# Side-chain changes in a minibinder against a DUF503 protein

The binder covered a largely nonpolar face of β-strands, bordered by loops and an acidic helical stretch, on the DUF503 domain-containing protein from *Aminobacterium*. All structures and binding effects described here were computed and are not experimental findings.

Target sequence: MKNNESILPYVGFFQVQIDIPACRSVKERRQVVRSLIDKIRRRWNVSAIDLGPENRWDQAYLAFSLVGTSYGMCKDRIEALKNFLEREEEMATFNIIHFWQEVDAYGDLSDAED

Starting binder sequence: MRLFEIFRRTKRALPELRRKRREGTLTDAERSALELYFATLQQLNEFLRAHGLEPNPRSQRQIDEWRQ

Here is the predicted structure of the unmutated complex.
């Protein structure tokens, strides 16, 4: 008998759209995004994805996902990431255009009720 | 727009999306959805292992196939 009721992970998603005004190539875009993702990964246990677009060098959509023990833990972690990104923006390498975040229990994300 | 909705849709469409990947016909949006999906599953599996639990073997196989 599975006992998946004894563990209830929460999943947090955080997406950010950034603008990289000084970027002149896809290679430069990749470097900016990789540097930012590496800084985040050094501080937080999160998954980070460069969502593209692949055909633009002056923009990037980044998504982060994390798993935690509660709704509150996930929300706090996302707020910390948001604050970190806002401080990194002050270095004028990129501009934050848009944030999106969601937190919910993972429990039955395979549920077909959608 | 809703990331949890995208996650659920991707899971339901996974067989078709894997076929499209093999054929090279994934759209940019489909590729992004798959990357988010598998990154989240990897994070879940790492969380489970850190708490002494075994991840769902099916999800781990799917992650492994995606990363090849």
């Amino acid at each position: 008998m599975k006992n998946n009721e004894s563990i209830l992970p929460y999943v947090g998603f955080f997406q950010v759209q950034i603008d990289i005004p000084a970027c002149r190539s896809v290679k430069e875009r990749r470097q900016v995004v990789r540097s930012l993702i590496d800084k985040i990964r050094r501080r937080w246990n999160v998954s980070a994805i460069d969502l593209g677009p692949e055909n633009r060098w002056d923009q990037a959509y980044l998504a982060f996902s994390l798993v935690g023990t509660s709704y509150g833990m996930c929300k706090d972690r996302i707020e910390a990431l948001k604050n970190f990104l806002e401080r990194e923006e002050e270095m004028a390498t990129f501009n934050i255009i848009h944030f999106w975040q969601e937190v919910d229990a993972y429990g039955d994300l395979s549920d077909a009720e959608d | 727009m809703r990331l949890f909705e995208i996650f659920r849709r991707t899971k339901r469409a996974l067989p078709e999306l894997r076929r499209k990947r093999r054929e090279g016909t994934l759209t940019d949006a489909e590729r992004s959805a798959l990357e988010l999906y598998f990154a989240t599953l990897q994070q879940l599996n790492e969380f489970l292992r850190a708490h002494g639990l075994e991840p769902n073997p099916r999800s781990q196989r799917q992650i492994d196939e995606w990363r090849q």

The target's strands presented Phe13, Val46, Ile49 and Val67 alongside the polar Ser47 and Ser65. Its Ile7 and Pro9 lay in a loop, and its Tyr106 and Leu109 in the helical stretch. The 68-residue binder met this surface mainly with its first two helices. Each design was compared with the baseline, the best design up to that point, and changes were carried forward only where stated.

## Design 1: Q43L

Binder Gln43, in helix 2, lay against the target's Val46, Leu66 and Val67 and hydrogen-bonded to Ser47. With leucine there, predicted binding was improved, and this became the baseline. Leu43 rested on Val46 and Ser47, while binder Arg2 gained a salt bridge to target Glu102. A nonpolar side chain was probably easier to bury here than an amide.

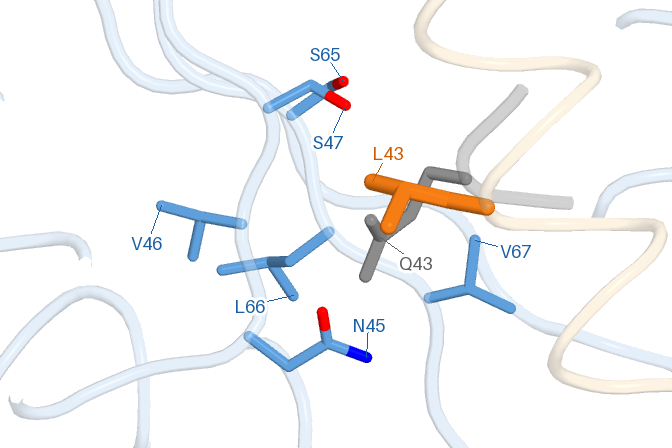
Q43L, with the old side chain gray, the new one orange, and target residues including Val46 and Ser47 blue. Throughout, dashed lines are the polar contacts of just the one model drawn; the discussion ignores those that don't recur across predictions.

## Design 2: R2T and F4L

Arg2, in the binder's opening loop, touched target Trp100 and paired with Glu102; Phe4, in helix 1, covered Val11, Phe13, Glu102 through Asp104, and Leu109. The pair of changes scored above the baseline and was kept. Thr2 retained Trp100 without the salt bridge, and Leu4 gave up Val11 and Val103. Leucine may have fitted more comfortably, although either change could have been responsible.

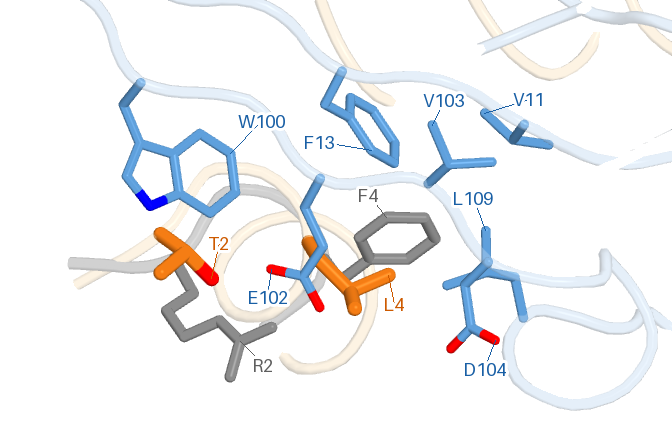
R2T and F4L beside target Phe13, Trp100 and Glu102.

## Design 3: K11H and A39N

Lys11 in helix 1 grazed the target from Leu109 to Glu113, and Ala39 in helix 2 made a backbone hydrogen bond to target Ser47. This design was predicted to bind worse. His11 remained peripheral and Asn39 also bonded to Ser47, so the contacts offered no clear explanation.

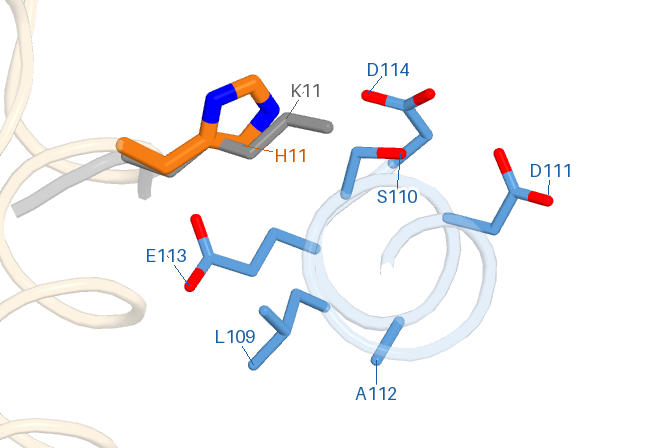
K11H near target Ser110 and Asp114.

## Design 4: L4F and L43Q

Two binder positions returned to their starting residues. Leu4 had contacted target Phe13, Glu102, Asp104 and Leu109, and Leu43 had covered Asn45 through Ser47. Predicted binding was greatly reduced. Phe4 regained Val11 and Val103, Gln43 bonded to the Asn45 backbone, and binder Arg8 lost a salt bridge to Asp104. Burying the amide again probably explained part of the loss.

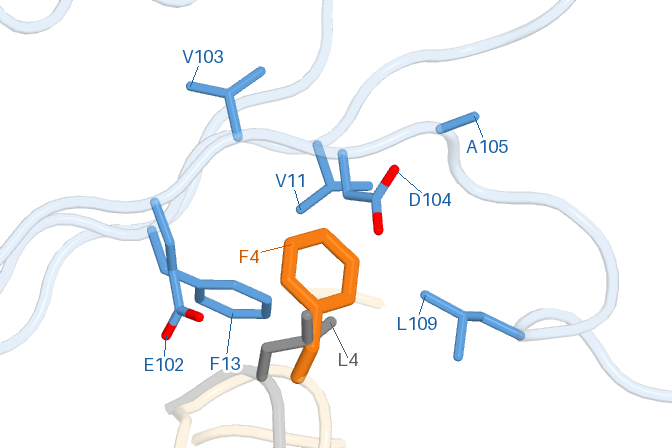
L4F among target Val11, Phe13 and Val103.

## Design 5: R58K

Arg58, in the binder's third helix, had no steady contact with the target. Lysine left predicted binding essentially unchanged. It reached target Glu113 and Asp114 and bonded to the Glu113 backbone, but contacts at a chain end may have been too mobile to matter.

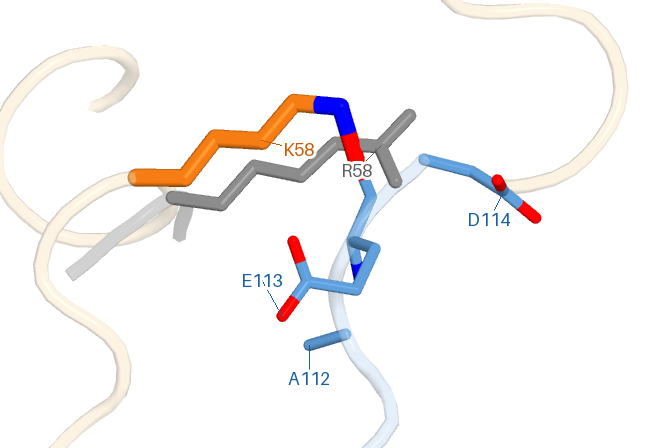
R58K beside target Glu113 and Asp114.

## Design 6: L4F and F7M

Leu4 and Phe7, a turn apart in helix 1, shared the target's Phe13 and Leu109. Replacing both was computed to be strongly unfavorable. Met7 kept those partners, but Phe4 lacked Leu109, and binder Arg8 again lost its bridge to Asp104. Both returns to Phe4 thus accompanied large losses, suggesting crowding, though neither isolated it.

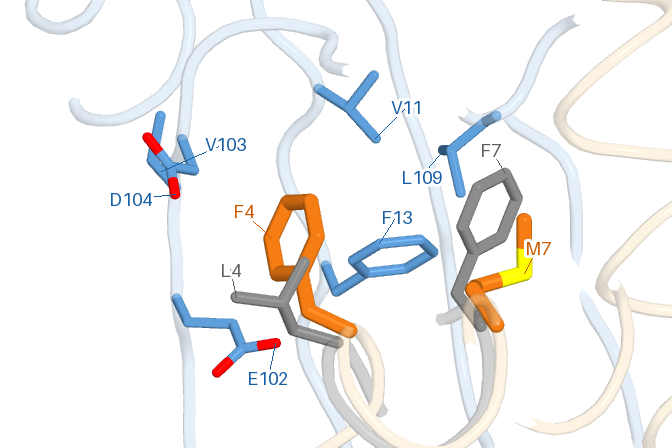
L4F and F7M against target Phe13 and Leu109.

## Design 7: L43V and L48A

In helix 2, Leu43 covered target Asn45 through Ser47, whereas Leu48 only brushed Pro9. Shortening both gave a design that scored far below the baseline. The binder could not be placed reliably, so a loss of nonpolar packing was only a possible explanation.

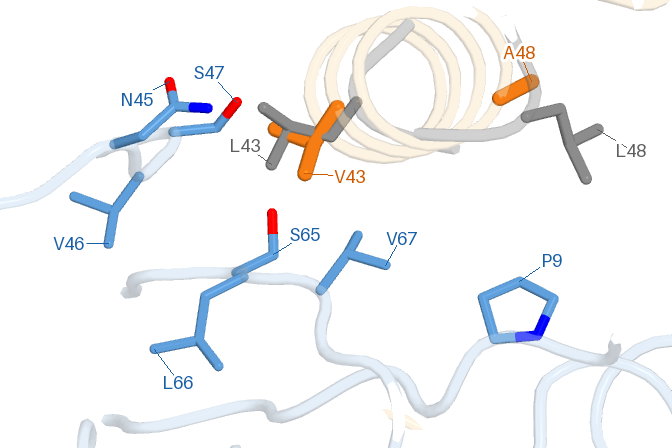
L43V and L48A with target Pro9, Val46 and Ser47.

## Design 8: D28A and L53M

Asp28 in helix 2 sat near the similarly charged target Glu54, and the binder's loop residue Leu53 touched target Ile7. The changes were predicted to be harmless but brought no gain. Ala28 removed the charge and Met53 kept Ile7, suggesting that any repulsion had been mild.

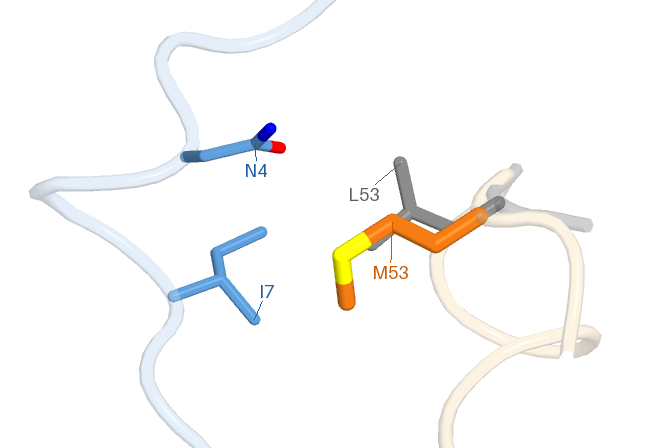
L53M near target Asn4 and Ile7.

## Design 9: L44F

Leu44 in helix 2 nestled against target Pro9 and Tyr106. Phenylalanine was predicted to be very harmful. The ring kept both partners, but binder Leu36, Leu43 and Leu53 lost contact with Phe13, Ser47 and Ile7, respectively. In this setting, the extra bulk may have displaced the helix.

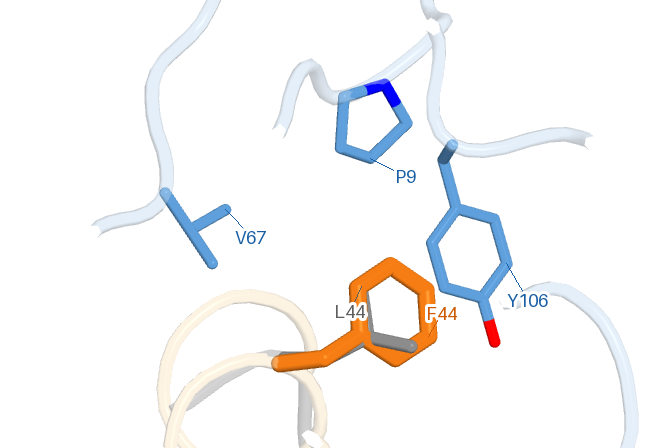
L44F beside target Pro9, Val67 and Tyr106.

## Design 10: F47I and N56S

Phe47 in helix 2 spanned target Pro9, Val67, Gly68 and Thr69, while the binder's loop residue Asn56 skimmed Asp114. The new design was predicted to bind much worse, and no dependable bound arrangement emerged. Losing the broad aromatic surface seemed the likelier cause, but the changes were not separated.

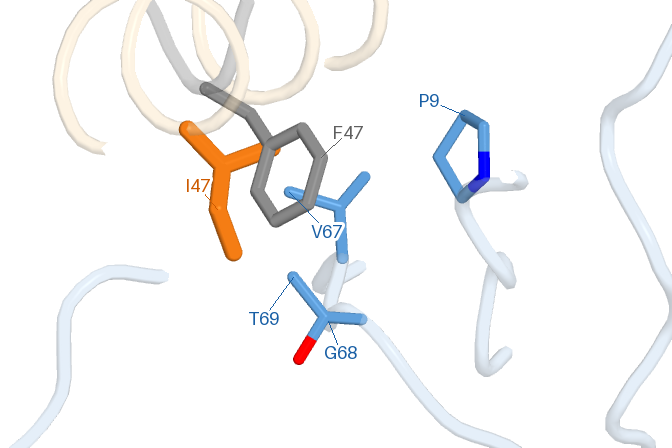
F47I with target Pro9, Val67, Gly68 and Thr69.

## Design 11: S32F

Ser32 in helix 2 made only glancing contact with target Leu51. Phenylalanine reduced predicted binding, even though it settled onto Leu51. The contacts did not explain this; perhaps much of the ring remained exposed to water.

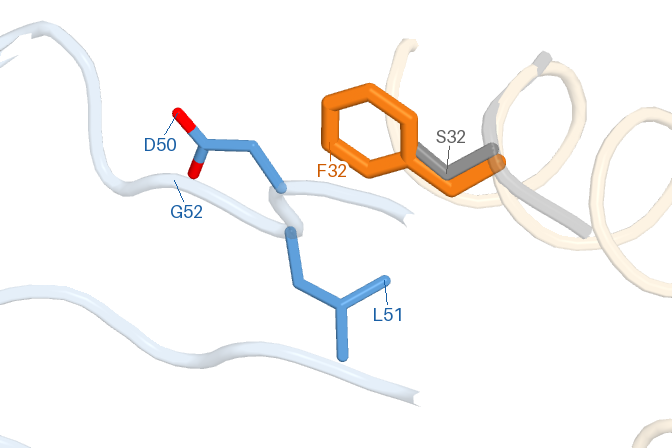
S32F next to target Asp50, Leu51 and Gly52.

## Design 12: A39Q and L44F

Binder Ala39 bonded through its backbone to target Ser47, and Leu44 touched Pro9 and Tyr106. With both replaced, predicted binding was about unchanged. Phe44 kept its partners, while Gln39 lay along Ser47 and Ile49 and bonded to the Ala48 backbone. Because L44F alone had scored far below the same baseline, Gln39 apparently compensated, possibly by steadying helix 2.

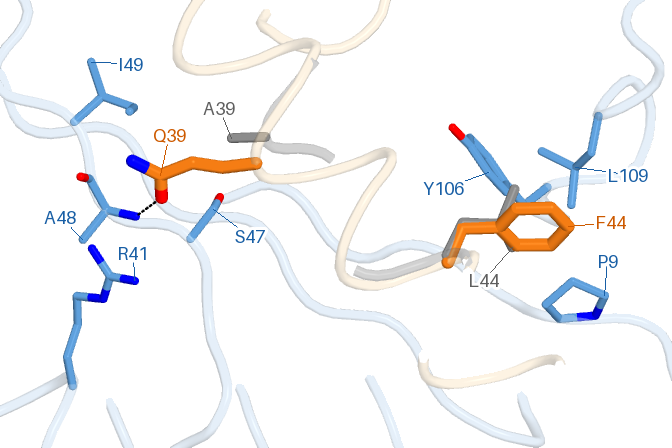
A39Q and L44F with target Pro9, Ala48, Ile49 and Tyr106.

## Design 13: R8K and L53Q

Arg8 in helix 1 formed salt bridges with target Asp104 and Asp108 and leaned on Leu109; binder Leu53 touched Ile7. The design scored about level with the baseline. Lys8 scarcely reached Asp104 and Tyr106, while Gln53 contacted Ser6 and Ile7. The bridges therefore seemed dispensable, as exposed charge pairs often are.

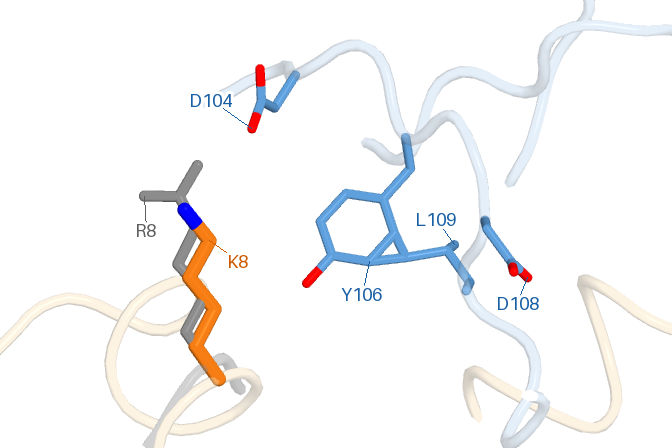
R8K near target Asp104, Tyr106 and Asp108.

## Design 14: R8K and L44V

Binder Arg8 paired with the same two aspartates, and Leu44 sat on target Pro9 and Tyr106. This combination was computed to be favorable and became the baseline. Lys8 lay against Leu109 and Ala112, and Val44 kept only Tyr106. Binder Leu41, Phe47 and Leu48 gained Tyr106, Ile7 and Pro9, respectively, although Leu36 lost Phe13. The smaller valine may have let its neighbors settle closer, but it was never tested alone.

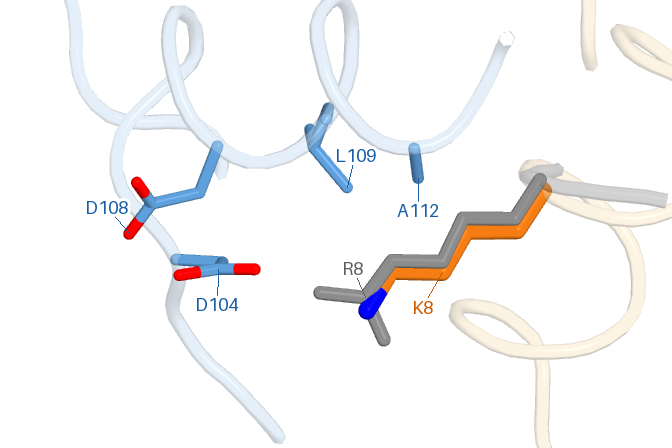
R8K beside target Leu109 and Ala112.

## Design 15: N56D

Asn56, in a binder loop, had no lasting partner on the target. Aspartate made no appreciable difference to predicted binding. It found no partner either, probably because it lay outside the interface.

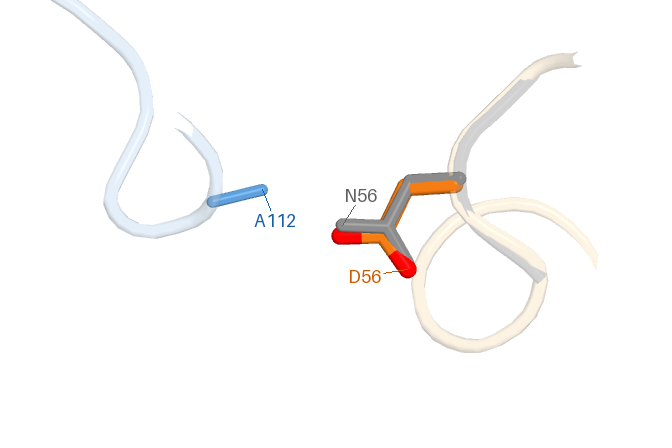
N56D with target Ala112.

## Design 16: E23A and L36F

Glu23 in helix 1 made no steady target contact, and Leu36 in helix 2 touched target Ile49. Together the changes were predicted to be harmful. Ala23 stayed clear, while Phe36 spread over Phe13, Ile49 and Ala63 through Ser65. Despite this wider contact, the ring may have fitted awkwardly against the strands.

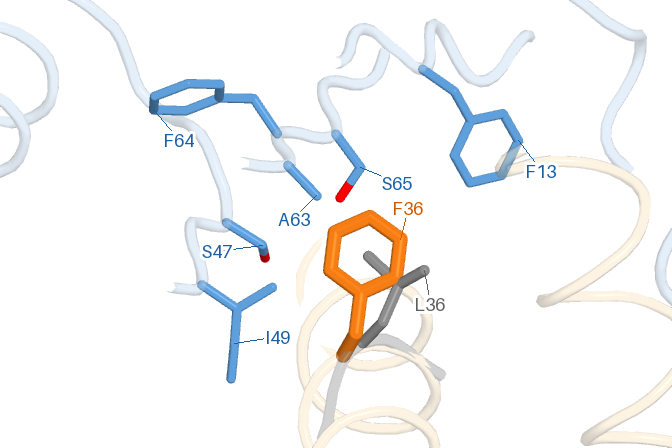
L36F over target Phe13, Ile49 and Ala63.

## Design 17: L43Q and L48F

Binder Leu43 rested on target Val46 and Ser47, and Leu48 on Pro9. The design scored below the baseline. Gln43 hydrogen-bonded to Ser47 and Ser65, and Phe48 added contact with Tyr106. Consistent with Design 1, the bonds may not have repaid the cost of stripping water from the amide, though Phe48 could also have contributed.

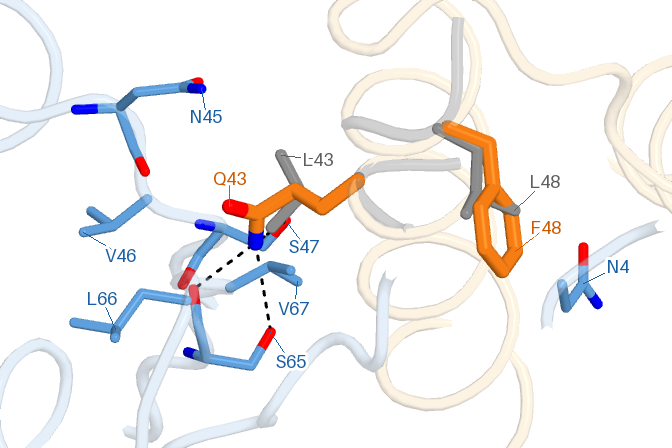
L43Q and L48F with target Val46, Ser47 and Ser65.

## Design 18: L36F and H51Y

Binder Leu36 contacted target Ile49, and His51, late in helix 2, contacted Ile7. Predicted binding was reduced. Phe36 again spread across the strands and Tyr51 added Thr69, but binder Thr40 lost Phe13. Two losses with different accompanying changes pointed to Phe36 as the likely liability.

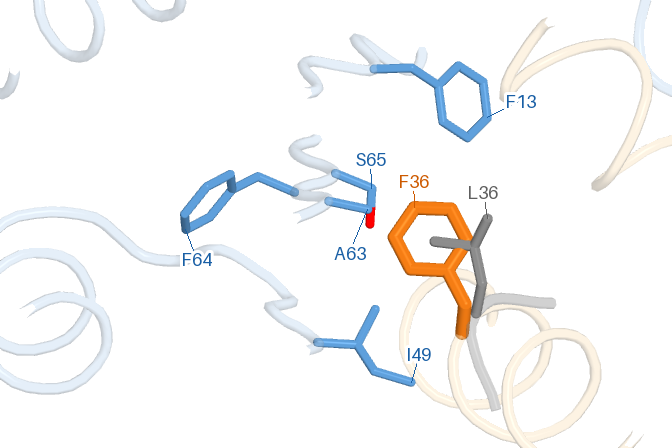
L36F among target Phe13, Ile49 and Ser65.

## The best design: R2T, F4L, R8K, Q43L and L44V

Design 14 was the best overall. It was predicted to bind far better than the starting binder, with a confidently modelled interface.

Final binder sequence: MTLLEIFKRTKRALPELRRKRREGTLTDAERSALELYFATLQLVNEFLRAHGLEPNPRSQRQIDEWRQ

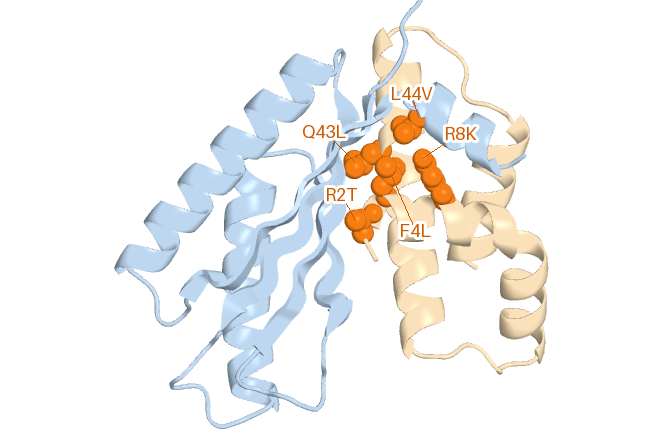
The final complex, with the target pale blue, the binder pale orange, and side chains differing from the start as orange spheres.

## What this target wanted from a binder

The predictions favored a nonpolar face built mostly from moderately sized side chains. In helix 1, Leu3, Leu4 and Phe7 gathered around target Phe13, with the latter two also covering Leu109. In helix 2, Leu36 met Ile49, Leu43 met Val46 and Ser47, and Leu41 and the compact Val44 met Tyr106. Binder Thr40, never varied, supplied a hydrogen bond to Ser65, and an aromatic ring at position 47 appeared well suited to the patch from Pro9 to Val67.

The predictions disfavored glutamine at binder position 43 and phenylalanine at 32, or at 44 unless Gln39 accompanied it. Paired changes also argued against phenylalanine at 4 or 36, shortening 43 and 48 together, and replacing Phe47 with isoleucine. Changes at the peripheral positions 28, 53 and 58 mattered little. Overall, predicted binding seemed to depend more on side chains fitting their space than on additional contacts or salt bridges.